# Side-chain swaps in a nanobody against immunity protein 53

The target was immunity protein 53 of a polymorphic toxin system.

Target sequence: MIRFDLAEFAAAVHRCAPRWERAGIRWTLTFGPEYDKPAAWVDCETGDSTGHLIVWTSGEAELDTADLTTGIVHPTHYDLTGPQELHTCLDELTNRLTGTV

Starting nanobody, numbered sequentially along the chain: QVQLQESGGGLVQAGGSLRLSCAASGHTSIIYAMGWFRQAPGKEREFVGAINVRIGITSYADSVKDRFTISRDNAKNTVYLEMNNLKPEDTAVYYCAAGLAGPLRDRRGRGVDYWGQGTQVTVSS

This is the structural model for those sequences.
């Protein structure tokens, strides 16, 4: 099993943060406890939607977004093979929160 | 570390109602979703329903969605499964589940990070 580097996830989140902040998106980055399944995640909020993107050291990732006005949720699973694919996950998260298709 | 403790199981007549509880303790702030699975004798464990504990959105298996309701008391870190109009085929061990990622339905145990010990529900005909 290839261990995915959670520091690379954190770096990618911080590269997205200025765009999120300009769009009025609140965000919080969290690292999970080391004694549980190693993971990190970012939570994003607008007035109308939320996003939750978690990445495990296995390379698995889960994106879960919700439209709070309709109650519609949209889960997406990723199997990441390297940090370059974080662009895809984070762009999708950002697009769902800003209403961009 | 998170621990889950179920309660409320028992014997009930068909058509009756039962309420299960699952109390979470430990590092509960990391939990994103909680829910319920069940396993009948000789069958695979199956999804019953889940709630996003941060925003309150629920989802259910088709077989229960008009009869079962999941709710949460955030102050108590507890989720409930209200089961109404129970049928003999609802007989199973019910397990509380919790995860760090989205809805548990699509992950058949892969993304369940914590399990309870299970509580027996028996519906007599």
């Amino acid at each position: 099993m290839i261990r995915f580097d959670l520091a690379e996830f954190a770096a990618a989140v911080h590269r997205c943060a200025p765009r999120w902040e300009r769009a009025g998106i609140r965000w919080t980055l969290t690292f999970g406890p080391e004694y549980d399944k190693p993971a990190a995640w970012v939570d994003c909020e607008t007035g109308d939607s939320t996003g939750h993107l978690i990445v495990w050291t296995s390379g698995e990732a889960e994106l879960d977004t919700a439209d709070l006005t309709t109650g519609i949720v949209h889960p997406t699973h990723y199997d990441l093979t390297g940090p370059q694919e974080l662009h895809t996950c984070l762009d999708e998260l950002t697009n769902r929160l800003t209403g961009t298709v | 570390q998170v621990q889950l403790q179920e309660s409320g199981g028992g014997l009930v007549q068909a058509g009756g109602s039962l309420r299960l509880s699952c109390a979470a303790s430990g590092h509960t702030s990391i939990i994103y979703a909680m829910g319920w699975f069940r396993q009948a004798p000789g069958k695979e464990r199956e999804f019953v329903g889940a709630i996003n504990v941060r925003i309150g959105i629920t989802s259910y298996a088709d077989s229960v969605k008009d009869r079962f309701t999941i709710s949460r008391d955030n102050a108590k870190n507890t989720v409930y499964l209200e089961m109404n109009n129970l049928k003999p085929e609802d007989t199973a061990v019910y397990y509380c589940a919790a995860g760090l990622a989205g809805p548990l339905r699509d992950r058949r145990g892969r993304g369940v990070d914590y399990w309870g010990q299970g509580t027996q529900v028996t519906v007599s005909s």

All structures and outcomes here were predicted by computer, and none was tested in an experiment.

## 1. Asp113→Glu

Asp113, in the binder's CDR3, only grazed target Lys37 and Trp56. With glutamate there, predicted affinity increased, and the variant became the current lead.

Glu113 formed a hydrogen bond with target Trp56, although binder Gln1 lost its backbone hydrogen bond to target Tyr35. The extra methylene probably let the same acidic group reach the tryptophan.

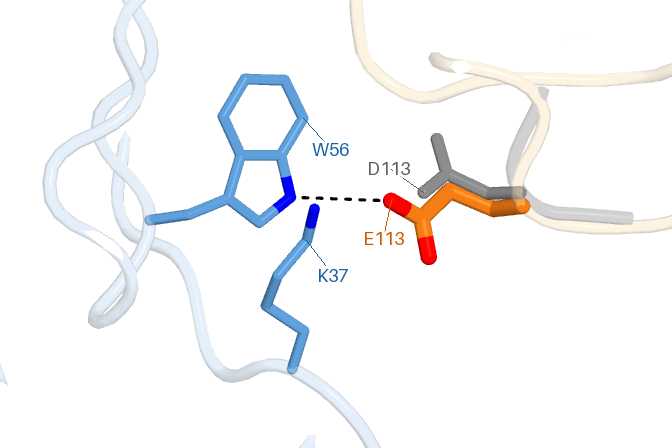
Asp113→Glu near target Lys37 and Trp56, with the old side chain gray, the new one orange and target residues blue. In every panel, a dashed line is a polar contact in that particular model; the discussion ignores those that don't recur across predictions.

## 2. Arg110→Tyr and Glu113→Ile

In CDR3, Arg110 brushed target Glu60, while Glu113 hydrogen-bonded to target Trp56. Once both swaps were introduced, the modelled interaction weakened, so neither was kept.

Tyr110 lay against target Trp56 and Glu60, but Ile113 hardly reached target Tyr35. Losing the glutamate's hydrogen bond may have outweighed the added packing.

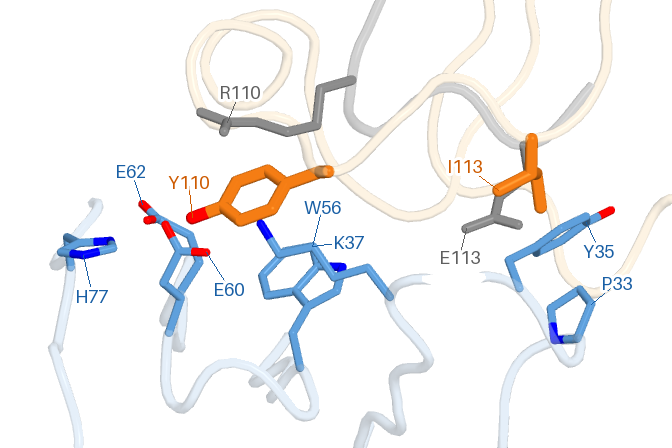
Arg110→Tyr and Glu113→Ile near target Tyr35, Trp56 and Glu60, with the old binder laid onto the new pose.

## 3. Asp106→Ile and Gly111→Tyr

Neither CDR3 residue had a lasting contact with the target. Compared with the current lead, the pair of swaps was predicted to enhance affinity, and both were carried forward.

Ile106 found no steady partner. Tyr111, however, settled against target Trp56 and Glu62 and hydrogen-bonded to Glu60 and His77. Binder Leu104 also gained contact with target Pro75, and binder Arg105 a salt bridge to target Glu62. A ring filling the space left by glycine seemed the likelier benefit, though the swaps were not tried separately.

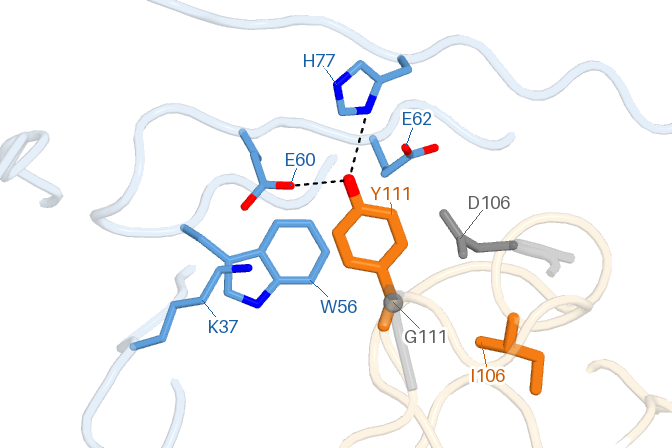
Gly111→Tyr and Asp106→Ile, shown with target Trp56, Glu60, Glu62 and His77.

## 4. Leu100→Ile and Arg105→Lys

In CDR3, Leu100 rested on target Trp41 and Ile54, its backbone hydrogen-bonded to target His52. Arg105 formed a salt bridge with target Glu62 and both touched target Pro75 and hydrogen-bonded to its backbone. With these swaps, the binder was predicted to be a much looser partner.

Ile100 kept the leucine's contacts, and Lys105 kept the salt bridge but let go of Pro75. Binder Tyr32 lost its hydrogen bond to target Asp64, while binder Arg110 gained a backbone hydrogen bond to target Lys37. Lysine's shorter reach or isoleucine's different branching may have mattered.

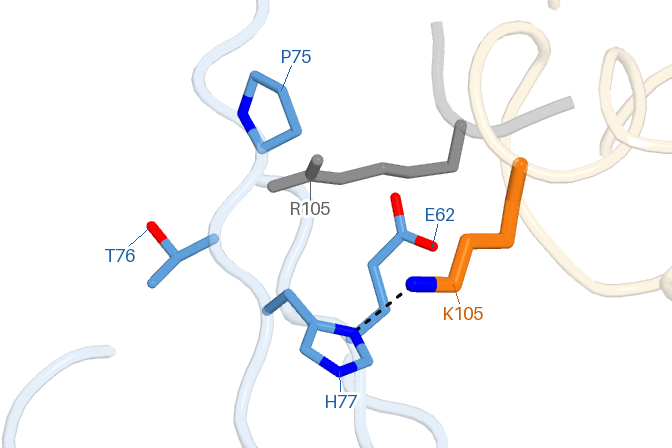
Arg105→Lys beside target Glu62 and Pro75.

## 5. Ile30→Val and Tyr111→Phe

Ile30 in CDR1 sat against target Pro33 and Trp41, while Tyr111 in CDR3 engaged target Trp56, Glu60, Glu62 and His77. The computed verdict was reduced binding.

Val30 retained its neighbours, but Phe111 kept only target Trp56. Removing the tyrosine hydroxyl, and its hydrogen bonds with it, was the likelier cause, although the smaller valine could have contributed.

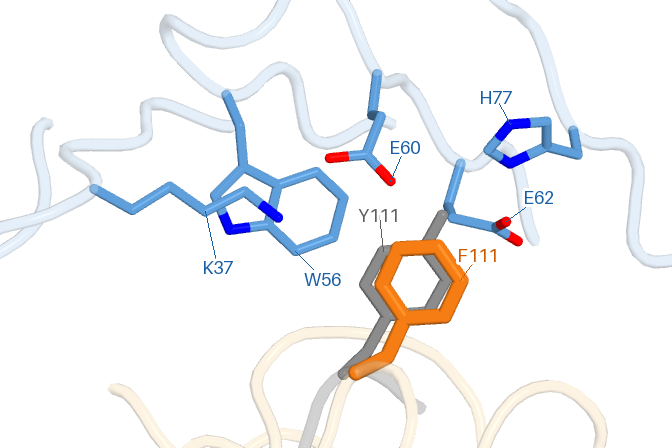
Tyr111→Phe among target Trp56, Glu60, Glu62 and His77.

## 6. Pro103→Arg

Pro103 in CDR3 made no consistent target contact in the current lead. The arginine variant was expected to bind less avidly and was set aside.

Arg103 formed a salt bridge with target Glu62 and leaned on Pro75, but binder Arg105 and Leu104 lost their respective contacts with those residues. The two arginines apparently competed for one carboxylate, so the new contacts merely replaced old ones.

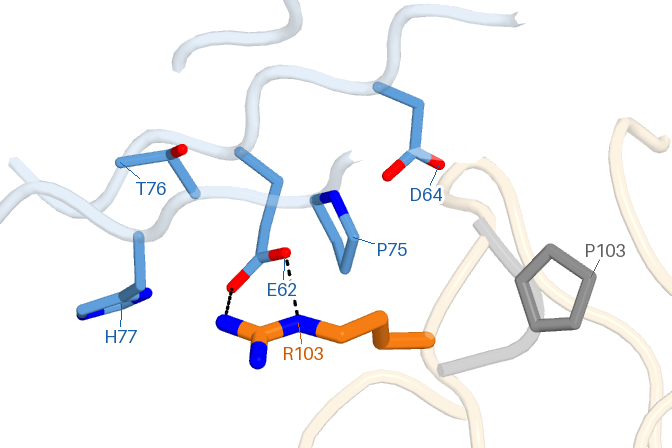
Pro103→Arg near target Glu62 and Pro75, with the old binder laid onto the new pose.

## 7. Asn52→Lys, Pro103→Arg and Arg105→Gly

Asn52 in CDR2 only skimmed target Asp64. In CDR3, Pro103 lacked a steady partner, and Arg105 held target Glu62 and Pro75. The variant's predicted affinity increased greatly, making it the current lead.

Lys52 formed a salt bridge with target Asp64 and lay along Val73. Arg103 took over target Glu62 and Pro75 as Gly105 disengaged. Binder Ala101 and Arg107 gained packing with target Trp56 and His77, respectively, while binder Tyr32, Leu104 and Tyr111 gave up some contact. Removing Arg105 plausibly ended the competition between arginines while lysine paired with another acid, but no swap could be credited alone.

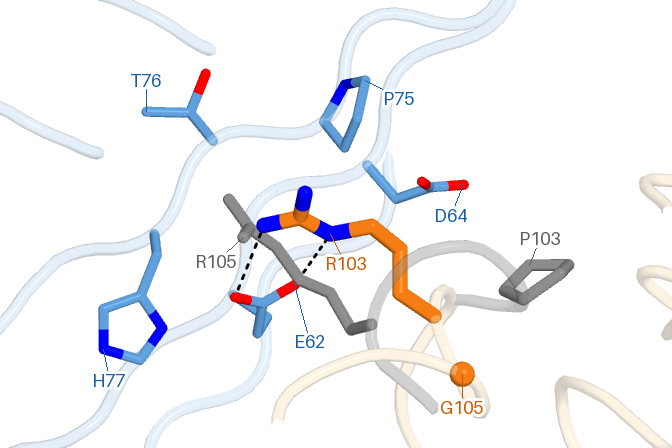
Arg105→Gly and Pro103→Arg near target Glu62, Asp64 and Pro75, with the old binder laid onto the new pose.

## 8. Ile57→Phe, Leu100→Ser and Tyr111→Phe

Ile57 in CDR2 touched target Gly71 and Val73. In CDR3, Leu100 covered target Trp41 and Ile54, and Tyr111 met target Trp56 and Glu60. Once these swaps were introduced, the predicted interaction weakened sharply.

The variant could not be placed reliably on the target, so contacts offered no explanation. Chemically, serine removed a hydrophobic side chain and Phe111 a hydroxyl, and either loss might have hurt.

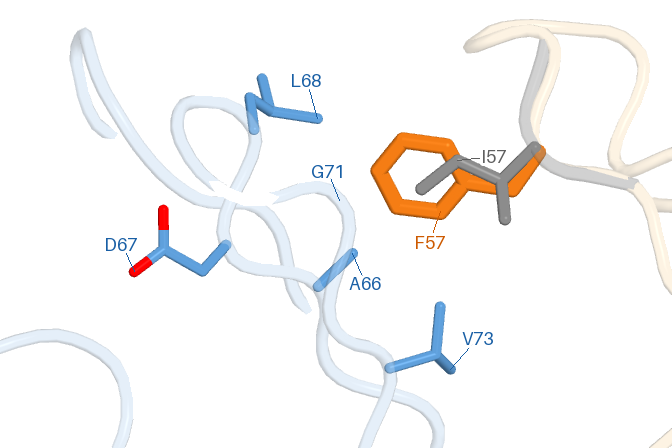
Ile57→Phe near target Leu68, Gly71 and Val73, with the variant laid onto the earlier design's pose.

## 9. Leu100→Phe and Arg103→Leu

Within CDR3, Leu100 contacted target Trp41 and Ile54, and Arg103 paired with target Glu62. Relative to the current lead, these swaps were predicted to reduce affinity.

Phe100 kept target Trp41 but traded Ile54 for Pro33. The salt bridge disappeared, although the backbone of binder residues 102 to 104 found hydrogen bonds to target Glu62 and Asp64. These probably compensated only partly for the missing charge.

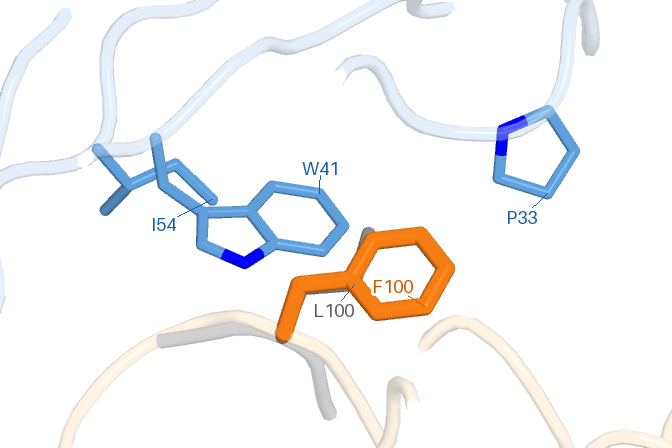
Leu100→Phe beside target Pro33, Trp41 and Ile54.

## 10. Tyr32→Trp, Leu100→Met and Ala101→Tyr

Tyr32 in CDR1 lay against target His52. In CDR3, Leu100 touched target Trp41 and Ile54, and Ala101 target Trp56. With all three swaps, the binder was modelled as a far looser partner.

Trp32 added target Asp43, Met100 lost target Ile54, and Tyr101 spread across target Ile54, Trp56, Glu62 and Asp64. Meanwhile, binder Arg54 and Arg103 lost their salt bridges. The larger rings may have crowded these arginines away from their acidic partners.

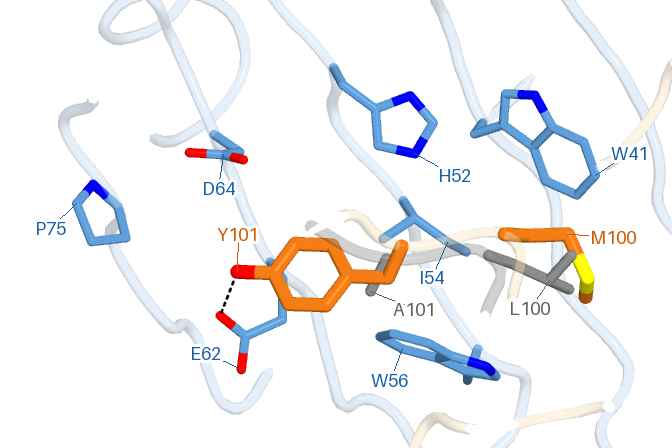
Ala101→Tyr and Leu100→Met among target Trp41, Ile54, Trp56 and Glu62.

## 11. Leu100→Val and Arg110→Asp

In CDR3, Leu100 sat on target Trp41 and Ile54, and Arg110 now formed a salt bridge with target Glu60. The predicted verdict was greatly reduced binding.

Val100 kept the same partners, but Asp110 only grazed target Lys37. Binder Lys52 and Arg107 also lost packing. Reversing a charge near Glu60 was a plausible cause, though valine's smaller size could have shared the blame.

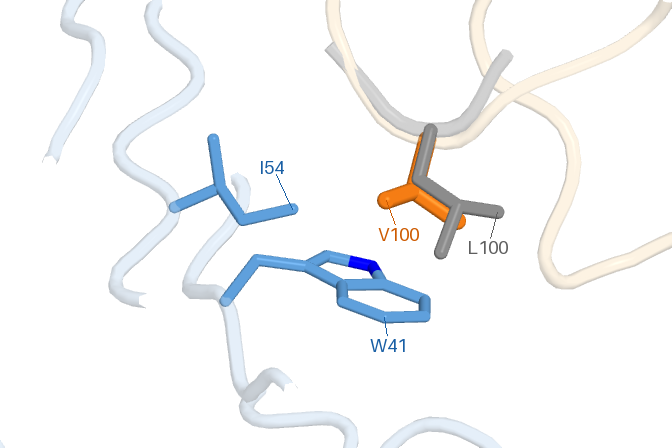
Leu100→Val beside target Trp41 and Ile54.

## 12. Tyr114→Leu

Tyr114, at the end of CDR3, made only glancing contact with target Pro33. The leucine variant was expected to bind much less avidly than the current lead.

No dependable bound arrangement emerged, and so faint a contact did not explain the loss. The tyrosine might have supported the shape of CDR3 itself.

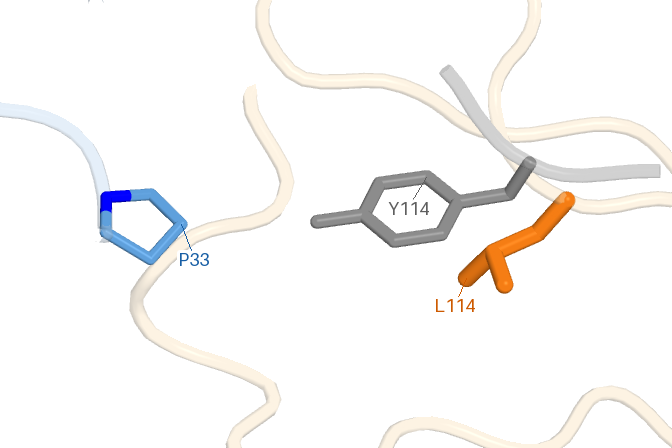
Tyr114→Leu near target Pro33.

## 13. Arg103→Tyr

Arg103 in CDR3 formed a salt bridge with target Glu62 and rested on Pro75. With tyrosine there, computed affinity decreased steeply.

Tyr103 touched target Glu62, Leu63, Asp64 and Pro75, hydrogen-bonding to Asp64 and the Leu63 backbone. Binder Tyr32 also regained its hydrogen bond to Asp64. This single swap suggested that, beside these acids, positive charge mattered more than broad contact.

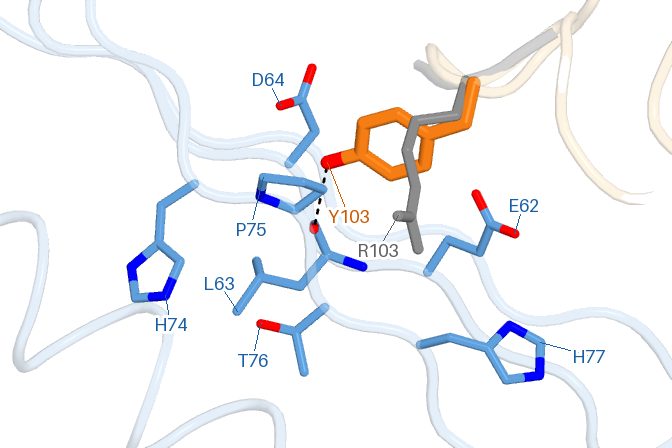
Arg103→Tyr among target Glu62, Leu63, Asp64 and Pro75.

## 14. Tyr111→Ile

Tyr111 in CDR3 lay against target Trp56 and hydrogen-bonded to target Glu60. Once isoleucine was introduced, the modelled interaction weakened greatly.

Ile111 merely brushed target Lys37, and binder Arg110 lost its salt bridge to Glu60. A new contact between binder Ile55 and target Thr50 did not compensate. The tyrosine probably both gripped the target and helped position its neighbour.

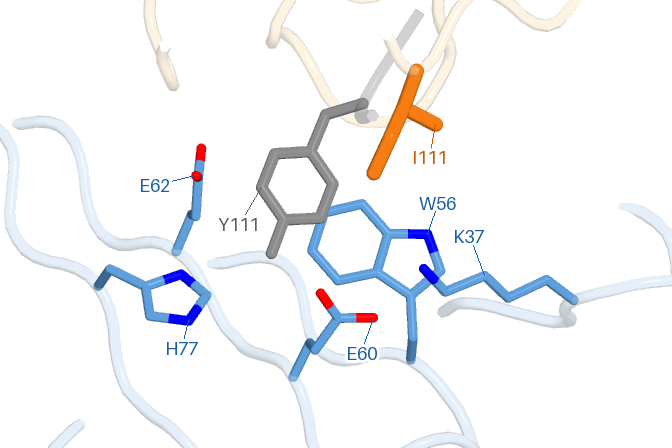
Tyr111→Ile near target Lys37, Trp56 and Glu60.

## 15. Arg103→Ile

This swap again replaced the CDR3 arginine that held target Glu62 and Pro75. Compared with the current lead, it was predicted to reduce affinity substantially.

Ile103 scarcely reached target Asp64, and binder Lys52 and Arg107 lost packing, although the backbones of binder Gly102 and Gly105 hydrogen-bonded to Glu62. Neutral hydrogen bonds again seemed a poor substitute for the salt bridge.

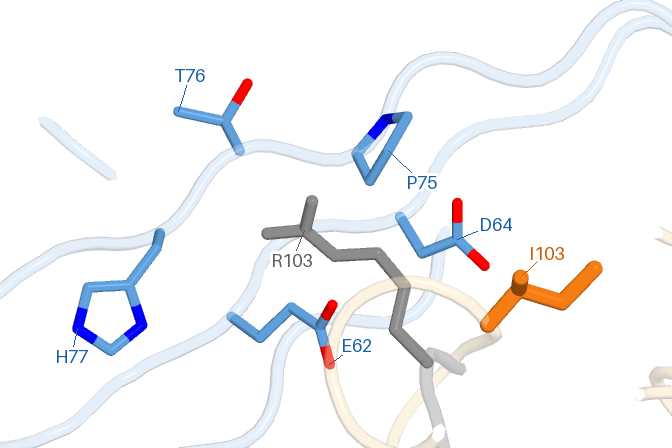
Arg103→Ile near target Glu62, Asp64 and Pro75.

## 16. Ala101→Ser and Arg103→Ile

In CDR3, Ala101 touched target Trp56, and Arg103 engaged target Glu62 and Pro75. With both swaps built in, the binder was predicted to be a much looser partner.

Ser101 kept Trp56 and added a hydrogen bond to Glu62, while Ile103 retained only Pro75. Since isoleucine alone had also fared badly, the serine hydroxyl apparently could not make up for the lost arginine.

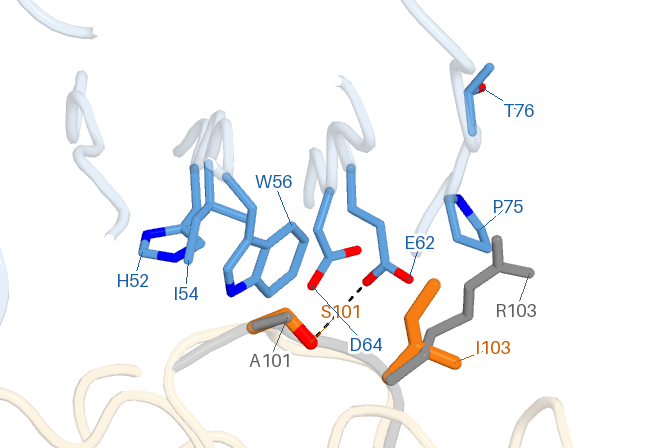
Ala101→Ser and Arg103→Ile near target Trp56, Glu62 and Pro75.

## 17. Lys52→Tyr, Ile106→His and Glu113→Gln

Lys52 in CDR2 formed a salt bridge with target Asp64 and touched Val73. In CDR3, Ile106 and Glu113 now only skimmed target Glu62 and Lys37, respectively. The computed verdict was reduced binding.

Tyr52 kept the lysine's neighbours, with a hydrogen bond replacing the salt bridge. His106 engaged target Glu62 and His77, and Gln113 met target Tyr35. Losing the charge beside Asp64 may have outweighed these gains, though that swap was not isolated.

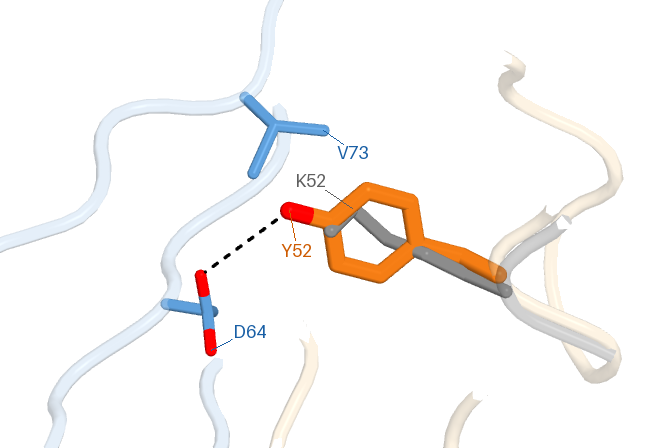
Lys52→Tyr beside target Asp64 and Val73.

## 18. Arg54→Asn

Arg54 in CDR2 formed a salt bridge with target Asp43. The asparagine variant was expected to bind about as well as the current lead, which stayed in place.

Asn54 had no lasting target contact, while binder Tyr32 regained its hydrogen bond to target Asp64. Either that bond offset the loss, or this salt bridge contributed little, as often happens when charges are exposed to water.

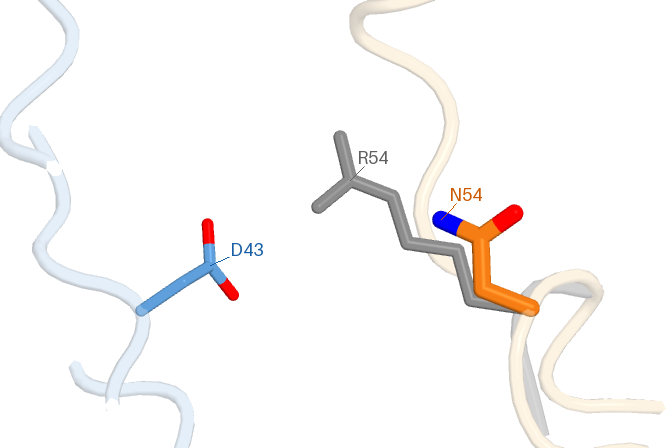
Arg54→Asn near target Asp43.

## 19. Ile55→Pro and Ile106→Arg

Ile55 in CDR2 leaned on target Leu68, and Ile106 in CDR3 grazed target Glu62. The variant's predicted affinity decreased greatly.

Pro55 touched target Ala66 and Leu68. Arg106 formed a salt bridge with Glu62 and lay against target His77, where binder Arg107 lost its packing. These contacts did not explain so large a drop. Proline may have strained CDR2, or another arginine may have crowded Glu62.

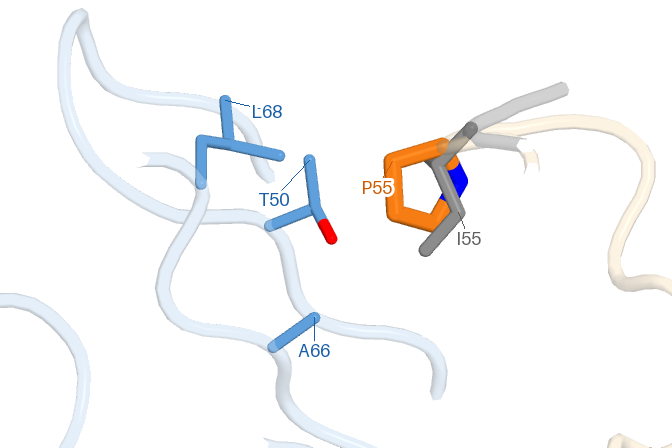
Ile55→Pro near target Thr50, Ala66 and Leu68.

## The final design

Variant 7 was the best overall and was predicted to bind far better than the starting nanobody. It carried Asp113→Glu, Asp106→Ile, Gly111→Tyr, Asn52→Lys, Pro103→Arg and Arg105→Gly.

Final sequence: QVQLQESGGGLVQAGGSLRLSCAASGHTSIIYAMGWFRQAPGKEREFVGAIKVRIGITSYADSVKDRFTISRDNAKNTVYLEMNNLKPEDTAVYYCAAGLAGRLGIRRGRYVEYWGQGTQVTVSS

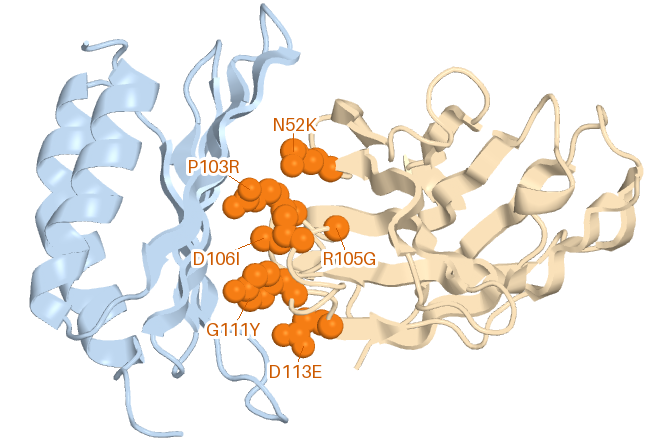
The final complex, with the target pale blue, the binder pale orange and side chains that differ from the start as orange spheres.

## What this target wanted from a binder

The predictions favored positive charges facing the target's acidic strand, with binder Arg110, Arg103 and Lys52 opposite target Glu60, Glu62 and Asp64. Arg103 had the clearest support, since neutral replacements all fared worse, yet it paid off only when introduced with Lys52 and Gly105. The charge on binder Arg54 appeared dispensable.

They also favored tyrosine at binder position 111, offering a ring for target Trp56 and a hydroxyl for Glu60, and at 114, despite its faint contact. Glutamate was preferred to aspartate at 113. Binder Leu100 suited target Trp41 and Ile54, although its replacements always came with other swaps. Binder Ile30, Tyr32, Ile55, Ile57 and the small Ala101 supplied the surrounding packing.

The predictions argued against stripping the ring from binder Tyr111 or Tyr114 and, more tentatively, against crowding arginines around target Glu62, placing an acid near target Glu60, or adding bulk that displaced salt bridges.